Q: The target is ADP-ribosylation/crystallin J1.

Target sequence: MNNTTILFRPIGQKELDLIVASSYTAFPPRLAYQPIFYPVLNEAYAVQIARDWNTKDQASSYVDYVTKFRVKKDFLDQYTVQTVGSSQHQEYWIPTEELAEFNANIIGKIEIIAEFRADEEKC

Starting minibinder: MSEFIREEAKKLVELAKNPNATEEDYQRLADEIIEQGEKKGANMSEVMNLARYVAFLGGKKVSQEYKVRQAELILRNVGDYFQ

A model of the two together, with the target as the first chain:
Amino acid sequence: MNNTTILFRPIGQKELDLIVASSYTAFPPRLAYQPIFYPVLNEAYAVQIARDWNTKDQASSYVDYVTKFRVKKDFLDQYTVQTVGSSQHQEYWIPTEELAEFNANIIGKIEIIAEFRADEEKC
Amino acid sequence: MSEFIREEAKKLVELAKNPNATEEDYQRLADEIIEQGEKKGANMSEVMNLARYVAFLGGKKVSQEYKVRQAELILRNVGDYFQ
């Protein structure tokens, strides 16, 4: 019987450093103007965000990673799956004040499964 | 391209201040942000973030006072790219 759901999150270098400092157990707090933490359900969507969108953004220092982690299913069931733009863009919206509890329901370690860098050889 | 995001964030603030705005109104704005952002070649990280914040703020559990406060915070921070 499987009690966990696998989720993904694209992250930049600063967030990775904080995850490493947590021994791979927790995502860091959100900023005041970020009302939600939004992990995604689809690996390909996380890759699209990291590879195609975030590596083109100076704020991410032109490198982005995809993380993979497991969350207790019965905890996650209190939230509803959301879509943004396309039915394939499925994510959860976790209010920022609930992130500490969300972190406590992560099972195992947060894994880094991919790394993408902007193409430095563009003319 | 912050200009596109700033203009759309202003629309969010106006929507939040309207006590008669519906969840559908917020969803329509979120859809417009994505469609127009793609068409104009805007920064898709910013486009998608704003769109999901708009859709979230339109939710049934979000008070009008919170919508206004949060919308104004979002607008104030549009020009400050995440560091």

A: Every structure and binding outcome here is a computational prediction, and none comes from an experiment.

Q: The first variant is Y66→V + I74→W + N77→F + D80→G. Binder N77, on helix 4, rests against target Y33, which I74 and D80 only graze, while binder Y66 brushes target P35. Does it retain, exceed or fall short of the starting design's binding?

A: It is predicted to fall far short, with no reliable pose. Bulkier side chains may crowd target Y33, but the mutations cannot be judged separately. The starting design remains the incumbent.

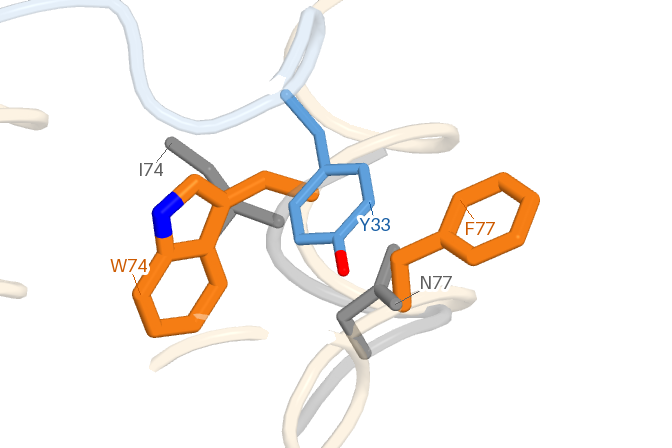
N77→F and I74→W beside target Y33, with old side chains in gray, new ones in orange and target residues in blue. Only one of the repeated predictions is pictured each time, with dashes for its possible hydrogen bonds; only those that persist from model to model count as bonds in the text.

Q: On helix 3, binder R52 lies against target I36, Y38 and W93, hydrogen-bonds to Y45 and forms a salt bridge with E91. Binder F56 covers target P35, I36 and W93. Is R52→N + F56→V favourable or unfavourable?

A: Strongly unfavourable in the prediction, which finds no convincing complex. Both replacements are shorter and probably leave this hydrophobic patch uncovered, and asparagine cannot form the salt bridge.

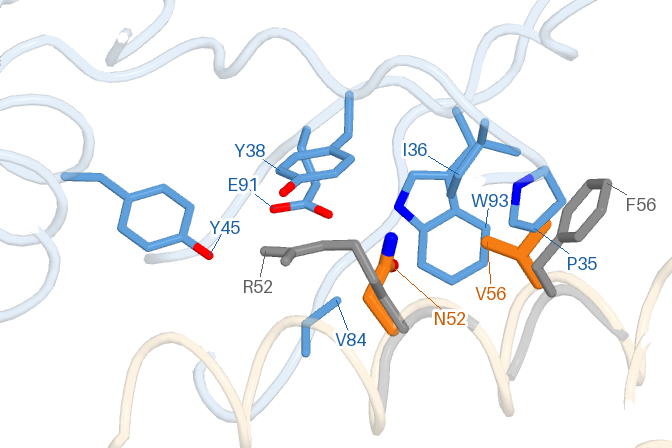
R52→N + F56→V laid onto the earlier pose, among target P35, I36, Y45, E91 and W93.

Q: S45→Y + R52→F replaces that same arginine, along with a helix 3 serine that hydrogen-bonds to target N54. Is binding stronger or weaker?

A: Much weaker, as modelled, and the binder's placement is uncertain. Phenylalanine offers nothing polar to target Y45 or E91, and tyrosine may be too large for the serine's spot.

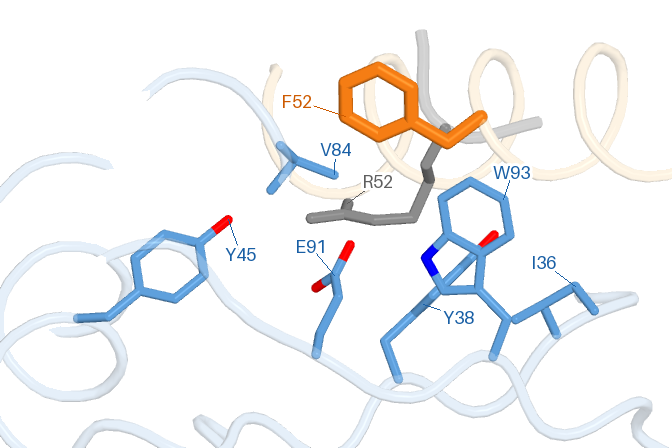
R52→F with target I36, Y38, Y45, E91 and W93.

Q: Binder M44, on helix 3, leans on target W53. Binder Q70, on helix 4, touches target P35 and hydrogen-bonds to the backbone of A32. Which way, if any, does M44→I + Q70→M move binding?

A: Upward, by prediction, making this the incumbent. I44 still meets target W53, while M70 trades the hydrogen bond for packing on target Y33 as well as P35. Binder R52 also nestles against target E91. Methionine plausibly suits those two rings, though either mutation could be responsible.

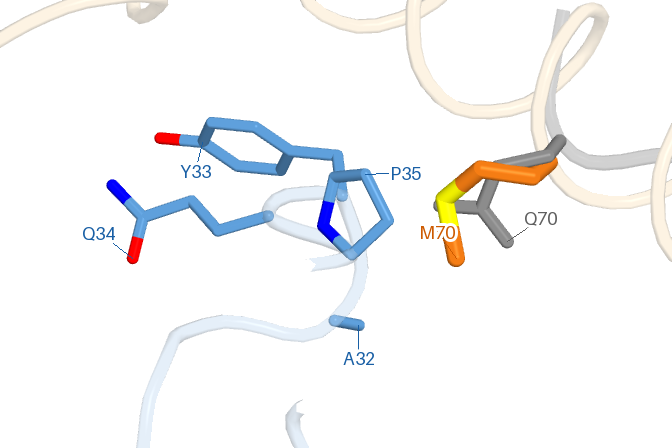
Q70→M beside target A32, Y33, Q34 and P35.

Q: In the binder's C-terminal tail, Y81 skims target Y33 and Q34, and Q83 hardly reaches target K14, L31 and A59. Does Y81→D + Q83→N make a better binder?

A: Yes, it is predicted to, and both mutations carry forward. The D81 backbone hydrogen-bonds to target Q34. N83 bonds through its backbone to target R9 and R30, and through its side chain to Y38 and the P10 backbone. Binder F82 settles on target Y33. Smaller polar residues seem to let the tail dock.

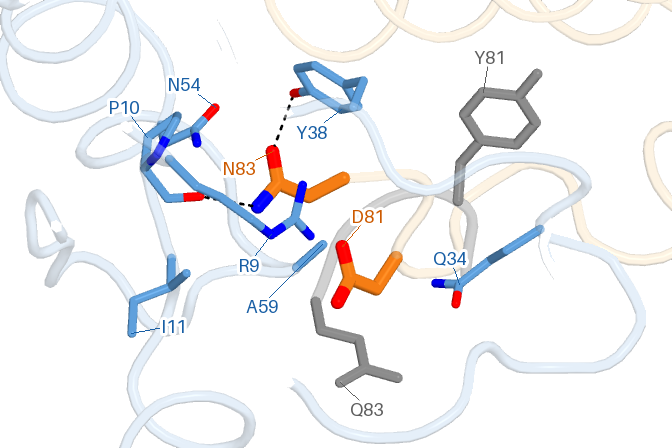
Q83→N and Y81→D, with the old binder laid onto the new pose, near target R9, P10, Q34 and Y38.

Q: Next is N49→T + Y53→L + N77→L + D80→M. On helix 3, N49 hydrogen-bonds to target Y38, and Y53 lies along target Q34, P35 and I36. N77 and D80 contact target Y33. Does this match, exceed or fall short of the incumbent?

A: It falls far short in the computation, without a dependable pose. Losing the broad ring of binder Y53 may matter, but so may the other mutations.

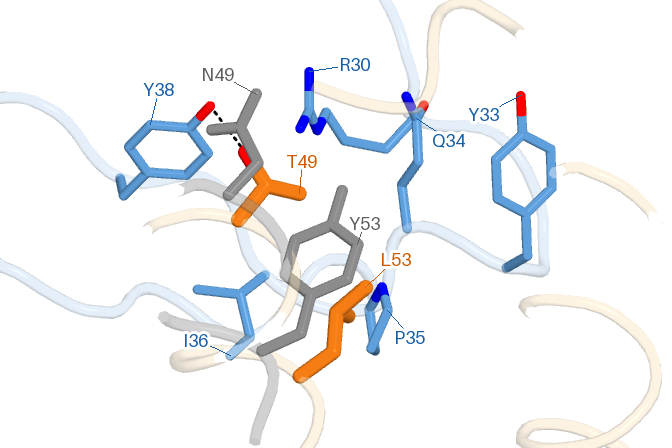
Y53→L and N49→T with target Q34, P35, I36 and Y38.

Q: R52→W + L73→I changes the arginine paired with target E91 and a helix 4 leucine touching target Y33. Is that favourable or unfavourable?

A: Very unfavourable for predicted binding, and no clear complex emerges. Tryptophan is rigid and uncharged, so it probably cannot reproduce the arginine's fit or polar bonds.

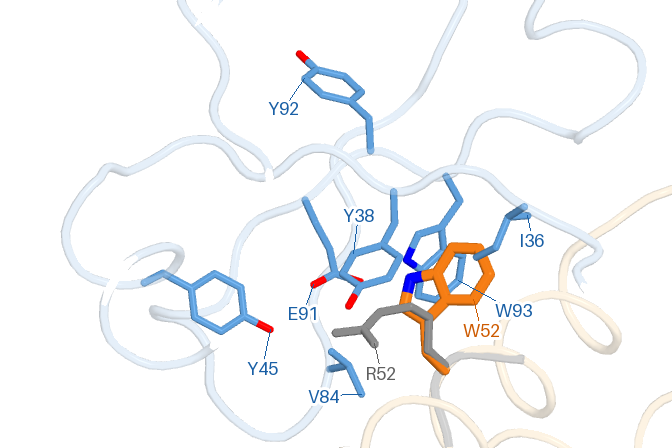
R52→W laid onto the earlier pose, among target Y38, Y45, E91 and W93.

Q: R52→E + Y66→F reverses that arginine's charge and removes the hydroxyl from a helix 4 tyrosine that grazes target P35 and T96. Stronger or weaker?

A: Far weaker is the prediction, again without a trustworthy pose. The likely cause is repulsion from target E91 where there was attraction.

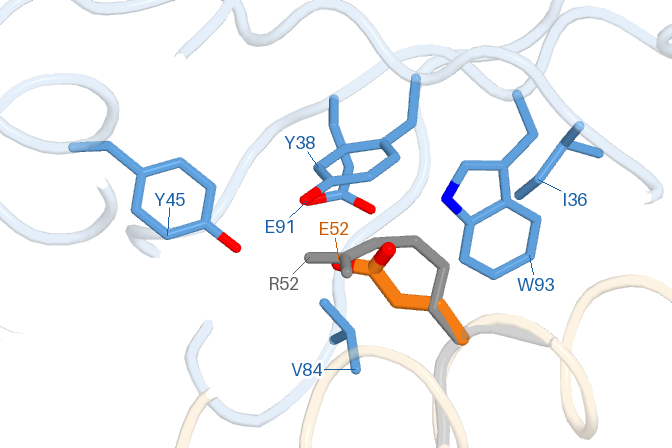
R52→E laid onto the earlier pose, with target Y38, Y45, E91 and W93.

Q: N49→V + R52→M puts hydrophobic side chains where the binder makes polar bonds to target Y38, Y45 and E91. In what direction does binding move?

A: Downward, as computed, though a bound pose survives. M52 fits against target I36, Y38, V84, E91 and W93 without the hydrogen bond or salt bridge, and V49 scarcely reaches target Y38. Binder N83 loses its bond to target P10 and gains a backbone bond to Y38. Methionine seems to mimic arginine's flexible stem while lacking its charged tip.

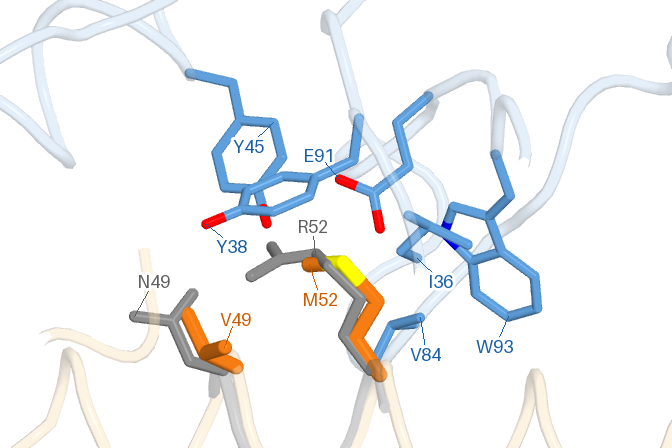
R52→M and N49→V among target I36, Y38, Y45, V84, E91 and W93.

Q: On helix 3, I44 touches target W53, S45 hydrogen-bonds to target W53 and N54 and contacts D57, and E46 sits near that same aspartate. K67, on helix 4, has no steady partner. Does I44→M + S45→A + E46→Q + K67→R make a better binder?

A: Yes, in the prediction, and it becomes the incumbent. The restored M44 meets target W53, A45 tucks against target W53, N54 and D57, Q46 only brushes that aspartate, and R67 stays unengaged. Binder N43 gains a hydrogen bond to target D57, and binder D81 a backbone bond to target Y33. Relief of charge repulsion is a plausible reason, though it is not isolated.

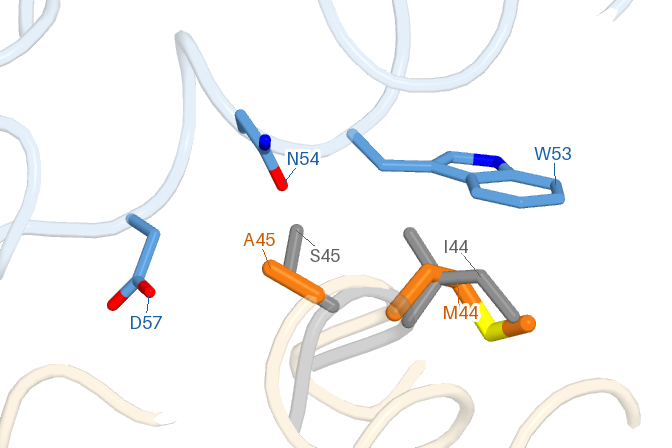
S45→A and I44→M beside target W53, N54 and D57.

Q: Binder Y53 and F56 both cover target P35 and I36, with F56 also reaching target W93 and P95. Does Y53→R + F56→A retain, exceed or fall short of the incumbent's binding?

A: It is expected to fall far short, and has no settled pose. Removing both rings probably strips away much of the hydrophobic packing.

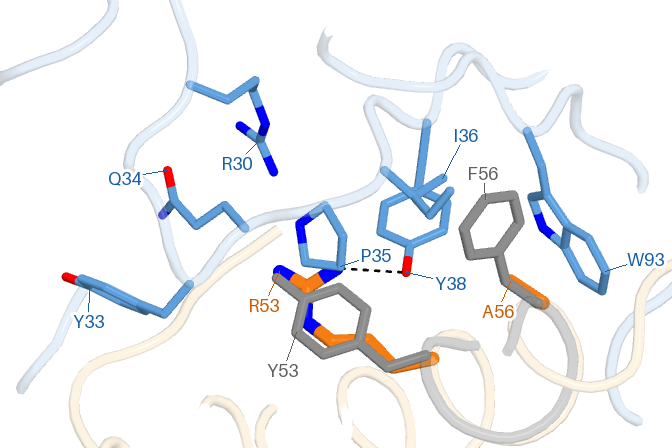
Y53→R + F56→A with target P35, I36, Y38 and W93.

Q: Binder L73 and F82 contact target Y33, the D81 backbone bonds to target Y33 and Q34, and N83 bonds to target R9, P10, R30, Y38 and N54. Is L73→F + D81→T + F82→Y + N83→R favourable or unfavourable?

A: Markedly unfavourable, as modelled, despite new contacts. F73 meets target A32 and Y33, the Y82 backbone bonds to target R30 and Q34, and R83 forms a salt bridge with target D64. However, T81 loses the backbone bonds and the asparagine's side-chain bonds vanish, which may outweigh those gains.

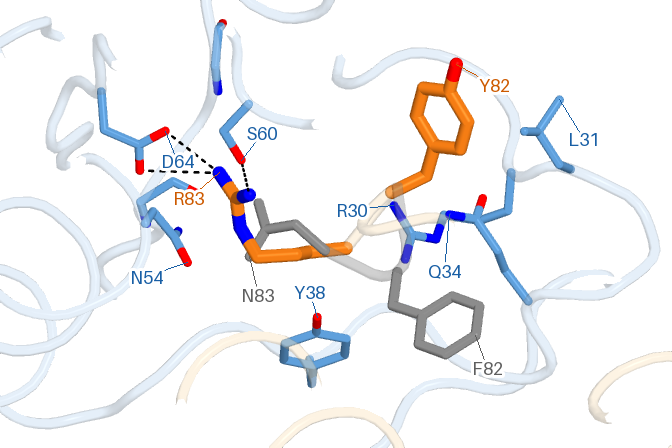
N83→R and F82→Y near target R30, L31, Q34, N54 and D64.

Q: F56→N + N77→M replaces the ring on target P35, I36, W93 and P95, plus an asparagine against target Y33. Stronger or weaker?

A: Predicted binding is much weaker, with no well-defined complex. A small polar residue at binder position 56 is probably a poor match for that nonpolar surface.

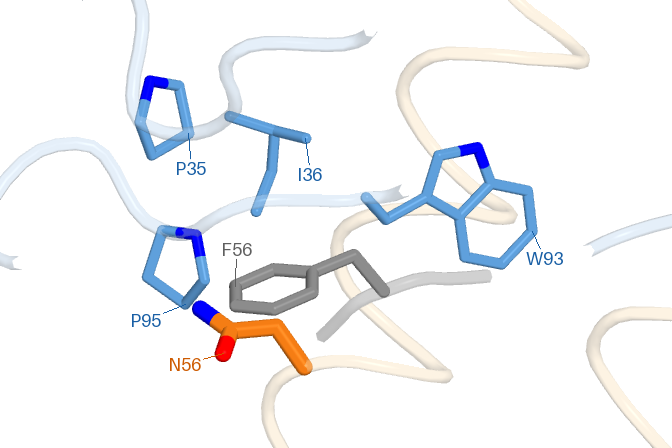
F56→N with target P35, I36, W93 and P95.

Q: A51→M + F56→M + D81→W alters a helix 3 alanine just touching target V84, that same phenylalanine, and the tail residue bonded to target Y33 and Q34. Which way does binding go?

A: Sharply downward in the prediction. M51 reaches target V84 and W93, but M56 keeps only target I36, and W81 lies on target Y33 without the backbone bonds. Binder I34 loses target V84 and binder F82 loses target Y33, so the added bulk may simply displace existing contacts.

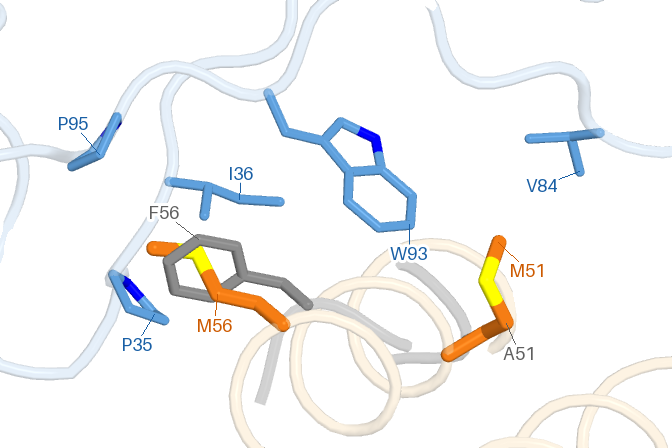
F56→M and A51→M among target P35, I36, V84, W93 and P95.

Q: D81→L + N83→W changes only the tail, at the residues bonded to target Y33 and Q34 and to the site around target R9, P10 and Y38. Is this a better binder?

A: No, it is predicted to be a far worse one. L81 merely grazes target D57. W83 contacts target P10 and Y38 and keeps the P10 bond, but loses the other hydrogen bonds, and binder F82 leaves target Y33. Hydrophobic bulk appears to be no substitute for the tail's polar network.

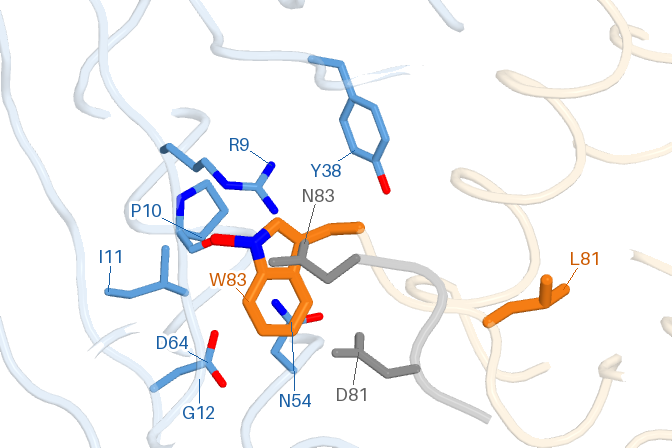
N83→W and D81→L near target R9, P10, Y38 and N54.

Q: Binder A51 lightly touches target V84, and M70 rests on target Y33 and P35. Does A51→L + M70→F equal, exceed or fall short of the incumbent?

A: It falls far short, by computation. L51 still only skims target V84, while F70 adds target Q34 and binder Y66 bonds to target E97. Binder I34, D80 and N83 lose contacts with target V84, Y33 and R9, respectively. These mixed changes do not clearly explain so large a drop.

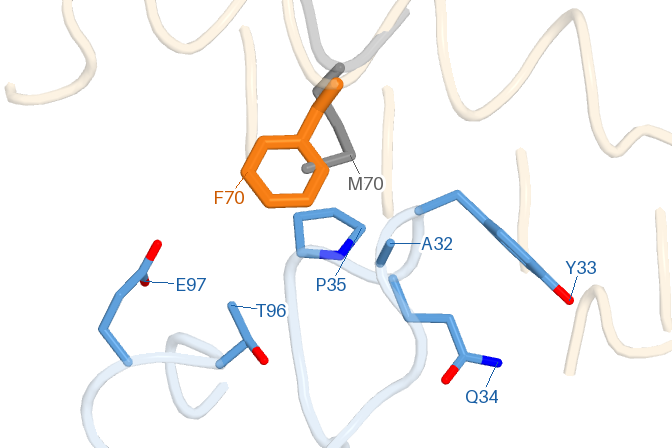
M70→F beside target Y33, Q34, P35 and E97.

Q: On helix 3, M48 spans target W53 and V84, and N49 now only brushes target Y38. Binder D80 lies against target Y33. Is M48→I + N49→F + D80→I favourable or unfavourable?

A: Heavily unfavourable in the model, which cannot place the binder reliably. Branched isoleucine may lack methionine's reach, or phenylalanine may crowd target Y38.

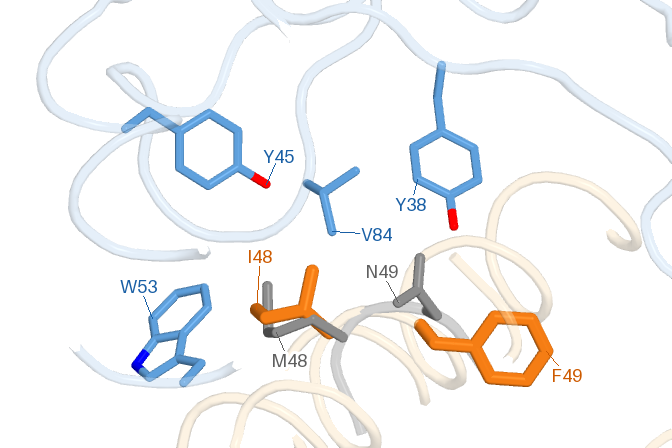
M48→I and N49→F with target Y38, Y45, W53 and V84.

Q: In the binder's loops, N43 hydrogen-bonds to target D57 and D80 contacts target Y33, while E65 on helix 4 has no lasting contact. Is N43→S + E65→K + D80→K stronger or weaker?

A: Stronger, as predicted, so it takes over as incumbent. S43 and K80 keep the same partners, and K65 remains free. Binder Q46 gains a hydrogen bond to target D57 and Y53 regains target Q34, while R52 packs less against target E91 and D81 loses its bond to target Y33. Added positive charge may suit nearby acidic target residues, but the contacts single out no cause.

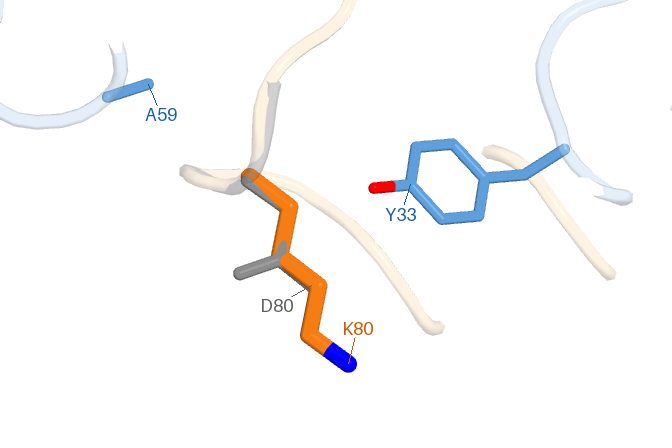
D80→K beside target Y33 and A59.

Q: Binder Q46 bonds to target D57, R52 holds target Y45 and E91 while lying on I36, Y38 and W93, Y66 grazes target P35 and T96, and F82 touches target Y33. Where does Q46→H + R52→K + Y66→K + F82→Y move binding?

A: Steeply downward, as computed. H46 and K52 keep the polar bonds, and K66 pairs with target E97. Yet K52 loses target I36 and W93, Y82 shifts to target A59, and binder N83 loses its bonds to target P10 and N54. Preserving charge may not be enough when packing and the tail are disturbed.

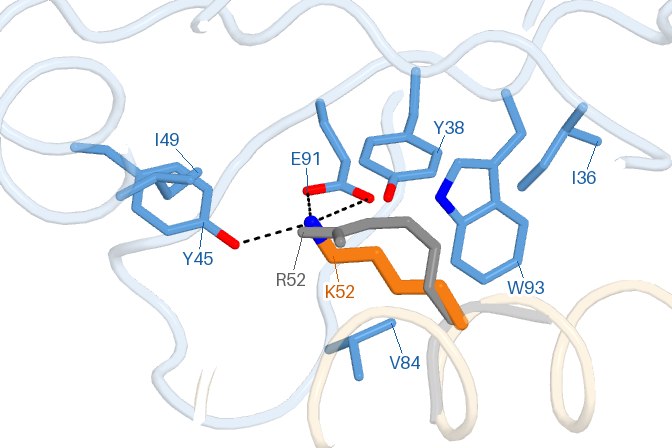
R52→K among target I36, Y38, Y45, V84, E91 and W93.

Q: Which design is best overall?

A: The incumbent, which carries N43→S + S45→A + E46→Q + E65→K + K67→R + Q70→M + D80→K + Y81→D + Q83→N. It is predicted to bind far better than the start, with a confidently modelled interface.

Final sequence: MSEFIREEAKKLVELAKNPNATEEDYQRLADEIIEQGEKKGASMAQVMNLARYVAFLGGKKVSQKYRVRMAELILRNVGKDFN

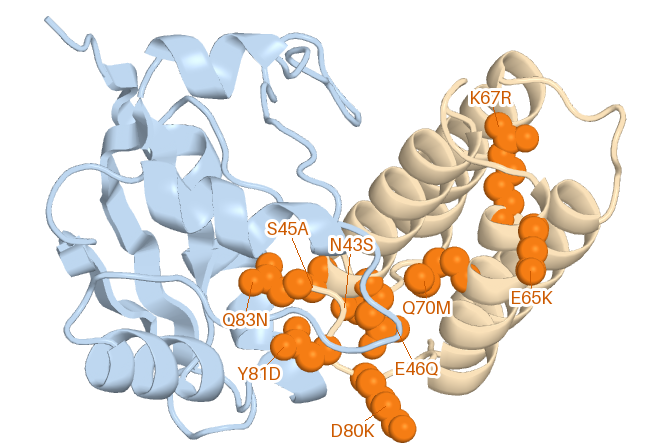
The whole final complex, with the target in pale blue, the binder in pale orange and side chains that differ from the start as orange spheres.

Q: What does this target want from a binder?

A: The predictions favour an interface centred on helix 3. Arginine at 52 supplies both a stem to lie on target I36, Y38 and W93 and a charged tip for Y45 and E91. Aromatic rings at 53 and 56 cover target P35 and I36, and methionine at 48 spans target W53 and V84. Every variant replacing these fares worse, although always alongside other mutations.

Near target D57, the predictions favour small or neutral residues at binder positions 43, 45 and 46. They also favour methionine at 70 against target Y33 and P35, and a D81, F82, N83 tail that combines hydrogen bonds with a ring on target Y33. They argue against acidic side chains facing target E91 or D57, extra bulk at binder position 51, and large replacements at 81 or 83, even when these make new contacts.